Side-chain replacements in a minibinder against a Gordonia DUF3168 protein

The target was a DUF3168 domain-containing protein from Gordonia.

Target sequence: MTDTVVFPKVEAELVRVLGERLPGLPVAAQVRPQVIPESGCVLVLAVGGTGRTLALSQRLVQVFVWAGTASAAAALIEQVVAAVVDAGRDPAEKRVRGVGVAGEPSFNPDPDSSMPRYSATLILVVRGKPTG

Starting binder sequence: HHSPAFMLDEAAQEIVFNYLRDAAGNPELLADFDPIELEELLEIARHYYERHPEYAEQFRAAQRVVFEAIRARQ

Predicted structure:
């Protein structure tokens, strides 16, 4: 029996999931995008999560969504959250194996931009594999 | 006894419980878990259920689908 498990970077998994389910939407990880398009973009940021079992890791991820109007940003973050939640229920998705909303989408003004931004906090259950 | 439920907080246990609840109507959600992993999922869900007994029907359905999945792999 081994306690050694390799888990993927959760931001990388969310970038992949969002790219598959919302094609054309720019998604950045960890570092705020330098240019924020009015058509919308997303930043994903792992902010915690320490629990692990043999097969599973819990991760806390913050999602930021900008768009050209507050209404557009609000609509877009709902689409982003829905896409991630749906991935956690999709039999074809092999890494993100469950998603909960720890903090509902809310208006979160960006101090470095006038472009409207919403944020949400998600908890993910991510599948790992023993390394052997 | 070493329980995997102690390695996750209640929010993550709830997520696993809900995953198994959903699997009761969509067994494909369990297709690529082996029996050891399936037992782990059920143990996590059982621990959540023990703290939330109002979900007895959902837990019984989760148990059934997990046992069927384990049986099918043996």
């Amino acid at each position: 029996m081994t306690d050694t498990v390799v888990f993927p970077k959760v931001e990388a998994e969310l970038v992949r999931v969002l790219g598959e389910r919302l094609p054309g939407l720019p998604v950045a990880a960890q570092v705020r995008p330098q240019v924020i398009p009015e058509s919308g973009c997303v930043l994903v940021l792992a902010v915690g999560g320490t629990g692990r079992t043999l097969a599973l890791s819990q991760r806390l991820v913050q999602v930021f969504v900008w768009a050209g109007t507050a209404s557009a940003a609000a609509a877009l973050i709902e689409q982003v959250v829905a896409a991630v939640v749906d991935a956690g229920r999709d039999p074809a998705e092999k890494r993100v194996r469950g998603v909960g909303v720890a903090g509902e989408p809310s208006f979160n003004p960006d101090p470095d931009s006038s472009m409207p931004r919403y944020s949400a906090t998600l908890i993910l259950v991510v599948r790992g594999k023993p390394t052997g | 006894h070493h329980s995997p439920a102690f390695m996750l907080d209640e929010a993550a246990q709830e997520i696993v419980f809900n995953y198994l609840r959903d699997a009761a109507g969509n067994p494909e959600l369990l297709a690529d878990f082996d029996p050891i992993e399936l037992e782990e999922l059920l143990e996590i869900a059982r621990h959540y259920y023990e703290r939330h007994p109002e979900y007895a029907e959902q837990f019984r359905a989760a148990q059934r689908v997990v046992f069927e999945a384990i049986r099918a792999r043996q």

All structures and binding changes described here were predicted by a computational model, and none was measured.

Variant 1. Y19E/A24V/F33Y was predicted to bind much worse than the starting design, and no reliable complex was obtained. Binder Tyr19 had hydrogen-bonded to target Arg97, Phe33 had lain against target Arg97 and Arg127, and Ala24 had made no consistent contact. Altering both aromatic partners of Arg97 may have been costly, but the replacements were not separated.

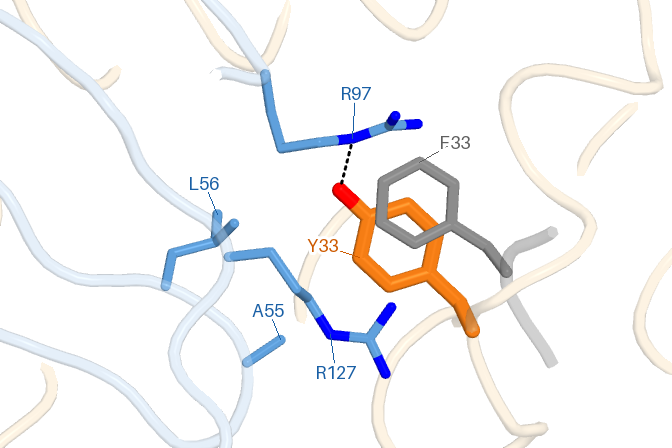
F33Y is shown with target Ala55, Leu56, Arg97 and Arg127, with the old side chain gray, the new one orange and target residues blue. In every panel, a dashed line is a polar contact in that particular model; some don't hold up in repeat predictions, and the text doesn't count them.

Variant 2. With D9K/D22T/L29N, predicted affinity decreased sharply, and the binder could not be placed with confidence. Originally, binder Asp9 hydrogen-bonded to target Gln58, Asp22 formed a salt bridge with target Arg89, and Leu29 rested against target Pro91. Removing acids and adding a lysine plausibly suited this arginine-rich surface poorly.

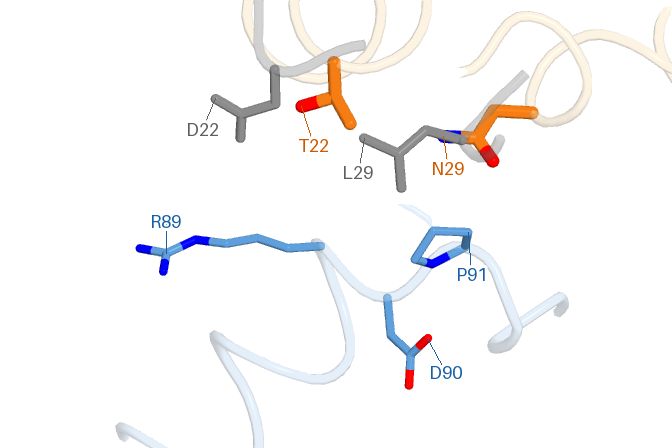
L29N and D22T are shown with target Arg89, Asp90 and Pro91.

Variant 3. P4R/Y19F/R46E was strongly disfavored by the calculation, which gave no dependable binding mode. Binder Pro4 had touched target Thr53, while Arg46 had no regular partner. Phenylalanine at position 19 lacked the hydroxyl needed for the hydrogen bond to target Arg97, although its share of the loss was unknown.

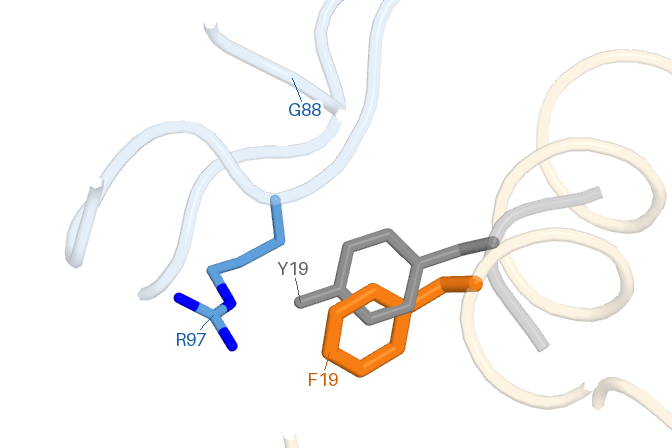
Y19F is shown with target Gly88 and Arg97.

Variant 4. P4R/D9S/L29R was predicted to bind better and became the working design. Binder Arg4 kept the contact with target Thr53 and added a hydrogen bond to the backbone of target Arg52. Ser9 preserved the bonds that Asp9 had made to target Gln58. Arg29 still touched target Pro91, gave up a main-chain bond to target Arg97, and reached target Arg89 and the backbone of Gly88. Long hydrogen-bond donors reaching backbone carbonyls may explain the gain, though no single replacement could be credited.

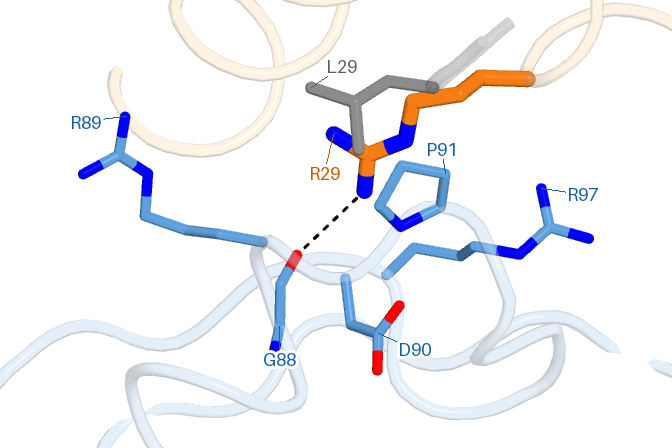
L29R is shown with target Gly88, Arg89, Asp90, Pro91 and Arg97.

Variant 5. S9A/I15L/E28Y was computed to be highly unfavorable, leaving the binder's position uncertain. Alanine could not reproduce the side-chain hydrogen bond from binder Ser9 to target Gln58. Binder Ile15 had fitted against the target strands at Gly98, Val99, Gly100, Ile123 and Val125, where the different branching of leucine may have mattered. Binder Glu28 had no stable contact to lose.

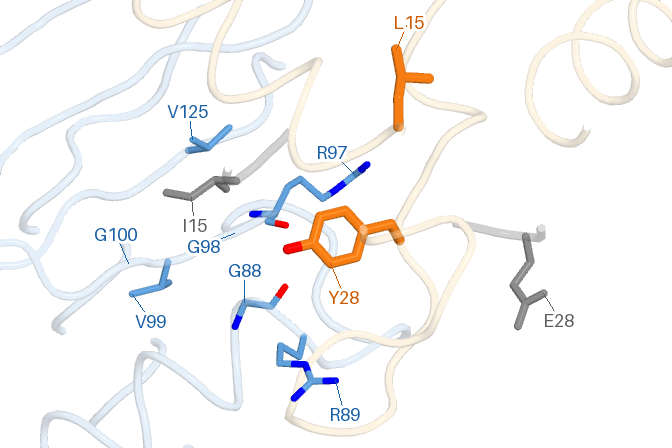
I15L and E28Y are overlaid on the working design's pose, near target Gly88, Arg89, Arg97 to Gly100 and Val125.

Variant 6. For R4H/I36A/L41N, the calculation indicated a large decrease in affinity and produced no credible complex. Binder Arg4 had bonded to the backbone of target Arg52, while Ile36 and Leu41 in the fourth helix had covered target Leu54 and Leu56, respectively. The smaller or more polar replacements probably weakened this nonpolar contact.

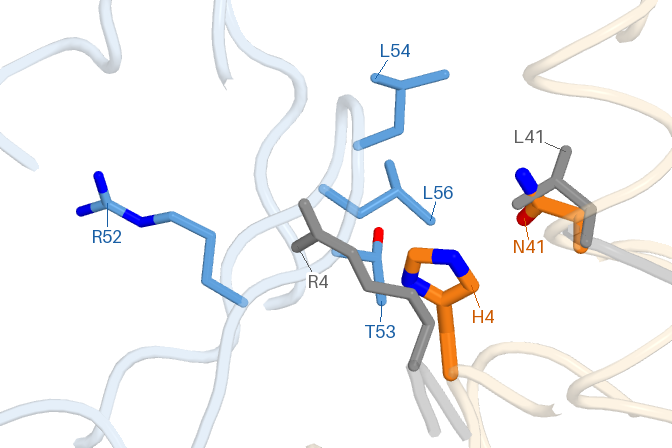
R4H and L41N are shown with target Arg52, Thr53, Leu54 and Leu56.

Variant 7. Y19F alone was predicted to bind worse. The binder's ring stayed against target Arg97, but its hydrogen bond disappeared. Binder Arg29 also gained a main-chain bond to that arginine, with their positive charges close together. Because only a hydroxyl had been removed, the result suggested that ring contact alone served Arg97 less well than ring contact with a hydrogen bond.

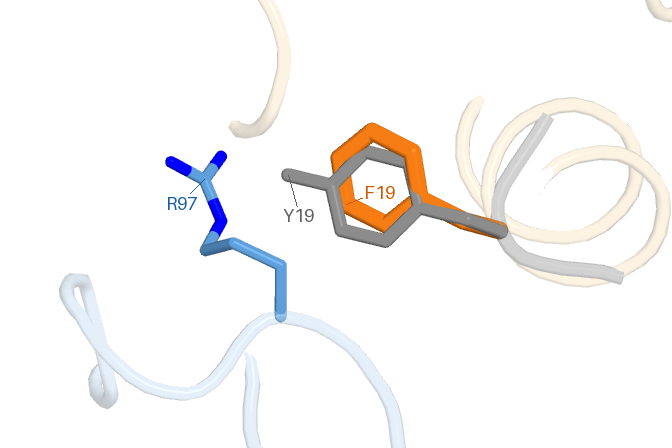
Y19F is shown with target Arg97.

Variant 8. H1S left predicted affinity essentially unchanged and was not retained. Neither histidine nor serine at the binder's N-terminus made lasting contact with the target, consistent with a position outside the interface.

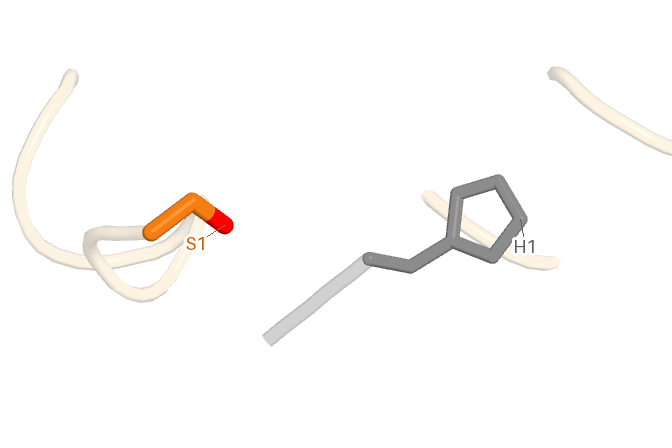
H1S is shown with the earlier binder overlaid on the new pose and no target residue close enough to draw.

Variant 9. R29Q/F33V/E37V was predicted to be very harmful, and no trustworthy arrangement emerged. Binder Arg29 had bonded to the backbone of target Gly88. Phe33 had spanned target Ala55, Leu56, Arg97 and Arg127, and Glu37 had formed a salt bridge with that last arginine. The valines offered neither a broad ring nor a negative charge, which probably left Arg127 poorly matched.

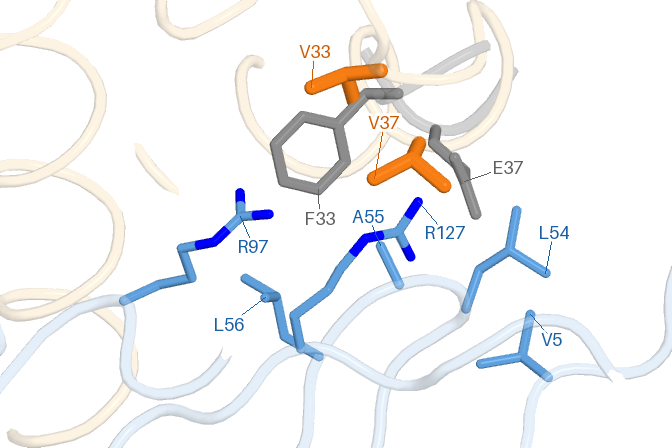
E37V and F33V are overlaid on the working design's pose, near target Leu54, Ala55, Leu56, Arg97 and Arg127.

Variant 10. A72E was computed to be neutral, and the working design kept its alanine. This position in the binder's last helix did not engage the target with either side chain, so the added charge apparently found no partner.

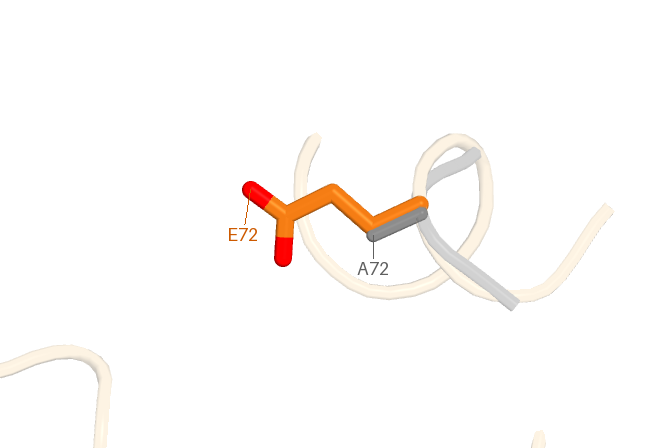
A72E is shown with no target residue within drawing range.

Variant 11. M7N made no appreciable difference to predicted binding and was set aside. Methionine and asparagine at this position in the binder's first helix both only grazed target Gly51, Arg52 and Gln58. The new amide formed no persistent hydrogen bond.

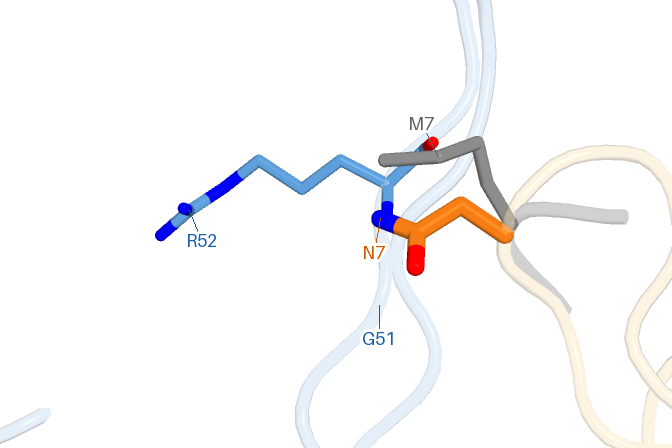
M7N is shown with target Gly51 and Arg52.

Variant 12. With F6K/I36E/F59A, predicted affinity increased, and this variant became the working design. Binder positions 6 and 59 had no regular target contact before or after, and Glu36 lay against target Leu54 as isoleucine had. Elsewhere, binder Leu8 reached target Gly51, Arg29 added a bond to the backbone of target Arg89, and Phe33 lost contact with target Leu56. Contacts at the replaced positions did not explain the gain, which may have reflected a small shift in the binder's seating.

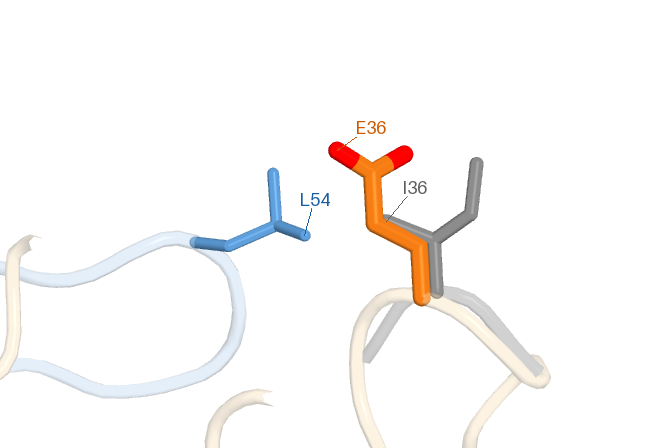
I36E is shown with target Leu54.

Variant 13. M7N, now made in the updated working design, was favored by the calculation and carried forward. Where methionine had only brushed the target, binder Asn7 hydrogen-bonded to the backbone of target Arg52, and binder Phe33 regained target Leu56. The contrast with variant 11 suggested that the short amide helped only when the rest of the binder positioned it to reach that backbone.

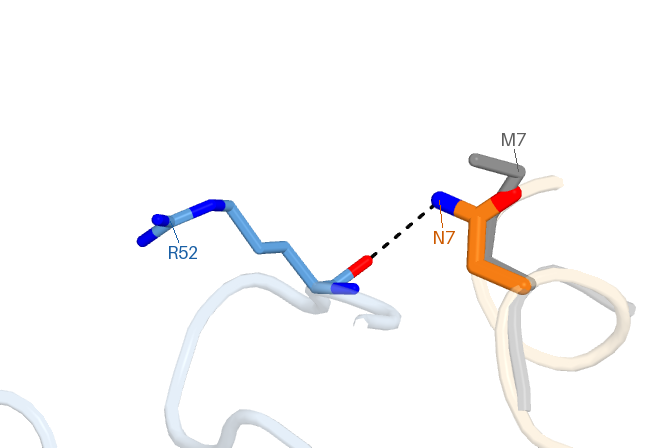
M7N is shown with target Arg52.

Variant 14. N7Q/Y19Q/R29M was predicted to bind far worse. Binder Gln7 lost the bond to the backbone of target Arg52. Met29 exchanged the bonds to the backbone of target Gly88 and Arg89 for contact with target Pro91 and a main-chain bond to target Arg97. Gln19 still touched Arg97 but bonded to the target backbone there and at Gly88. These new bonds apparently did not compensate for the lost ones and the missing aromatic ring.

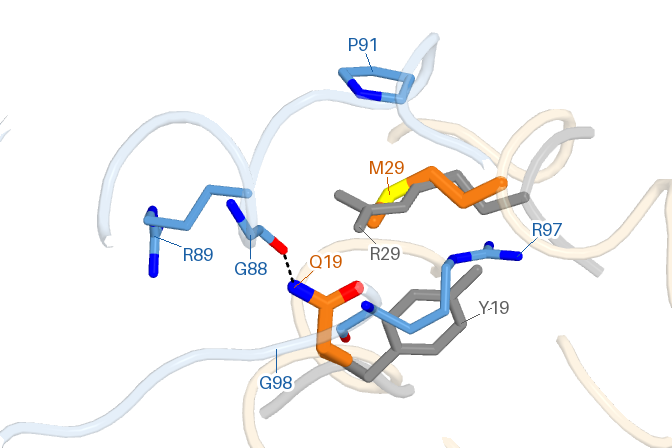
R29M and Y19Q are shown with target Gly88, Arg89, Pro91, Arg97 and Gly98.

Variant 15. L8F/D32N/L41V caused a large decrease in predicted affinity. Binder Phe8 spread more widely than leucine, leaving target Thr53 and reaching Arg52, Leu56, Ser57 and Val125. However, neutral Asn32 lost the salt bridges to target Arg97 and Arg127, and the shorter Val41 hardly reached target Leu56. Binder Asn7 and Tyr19 also lost their hydrogen bonds. The broader contact at position 8 seemingly could not offset these losses.

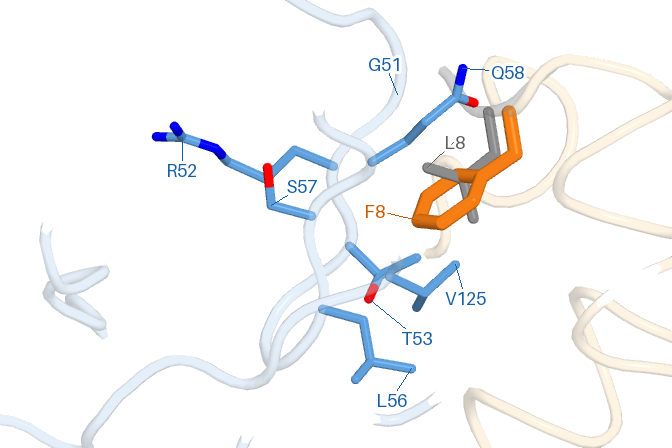
L8F is shown with target Gly51 to Thr53, Leu56 to Gln58 and Val125.

Variant 16. L8I/V16L/Y19W was computed to be markedly unfavorable, with no well-defined complex. Binder Leu8 had nestled against target Gly51, Thr53 and Gln58, Val16 had lightly touched target Leu56 and Val125, and Tyr19 had bonded to target Arg97. Altered branching and added bulk may have spoiled the fit, but the responsible replacement was not identified.

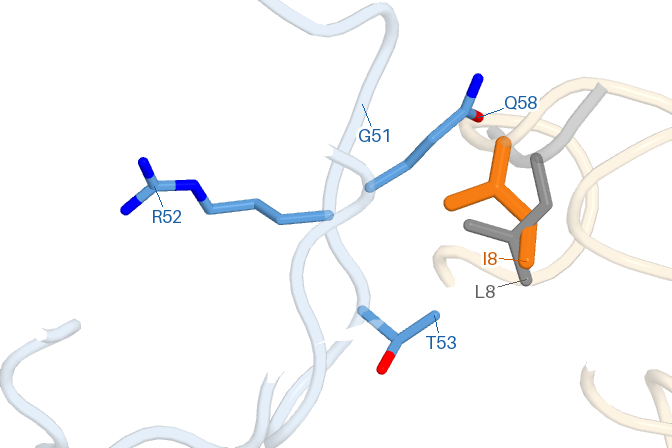
L8I is shown with target Gly51, Arg52, Thr53 and Gln58.

Variant 17. L41K was predicted to be severely harmful, and the model no longer settled on a binding mode. Binder Leu41 had rested against target Leu56, a nonpolar partner ill suited to a charged lysine. Together with the asparagine and valine variants, this single replacement suggested a need for a hydrophobic side chain with the reach of leucine.

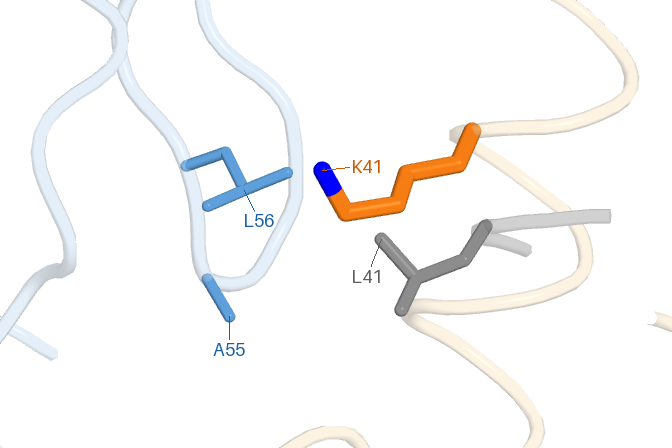
L41K is shown with target Ala55 and Leu56.

The best design was variant 13, which carried P4R/F6K/M7N/D9S/L29R/I36E/F59A. It was predicted to bind far better than the starting design, with a confidently modelled interface.

Final binder sequence: HHSRAKNLSEAAQEIVFNYLRDAAGNPERLADFDPEELEELLEIARHYYERHPEYAEQARAAQRVVFEAIRARQ

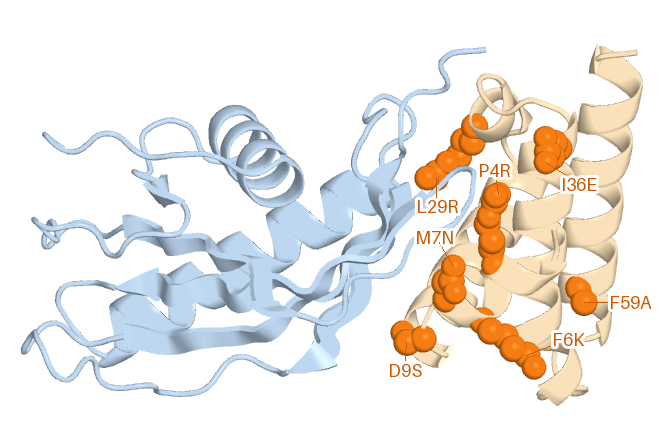
The final complex is shown with the target pale blue, the binder pale orange and the side chains that differ from the start as orange spheres.

The predictions favored a binder that met the target's arginines with acids and aromatic rings. Binder Asp32 paired with target Arg97 and Arg127, Glu37 with Arg127, and Asp22 with Arg89, while binder Phe33 and Tyr19 lay against Arg97. Nonpolar side chains covered the neighboring surface: binder Leu41 on target Leu56, Ile15 on target Gly98, Val99, Ile123 and Val125, and Leu8 and Ile44 on target Thr53.

At the edges, the predictions favored polar side chains that could hydrogen-bond to the target, often to its backbone. Binder Asn7 reached the backbone of target Arg52, and Arg29 that of target Gly88 and Arg89. A small polar residue at binder position 9 bonded to target Gln58, and binder Glu40 to target Thr53 and the backbone of Leu54.

Single replacements supported the predicted preference for Tyr19, Leu41 and, in a suitable background, Asn7, whereas the other preferences rested on combined replacements or modelled contacts alone. The calculation argued most directly against removing the Tyr19 hydroxyl or putting a positive charge at binder position 41. It also disfavored variants that neutralized the acids facing the target's arginines or reshaped the nonpolar side chains at binder positions 8, 15 and 33.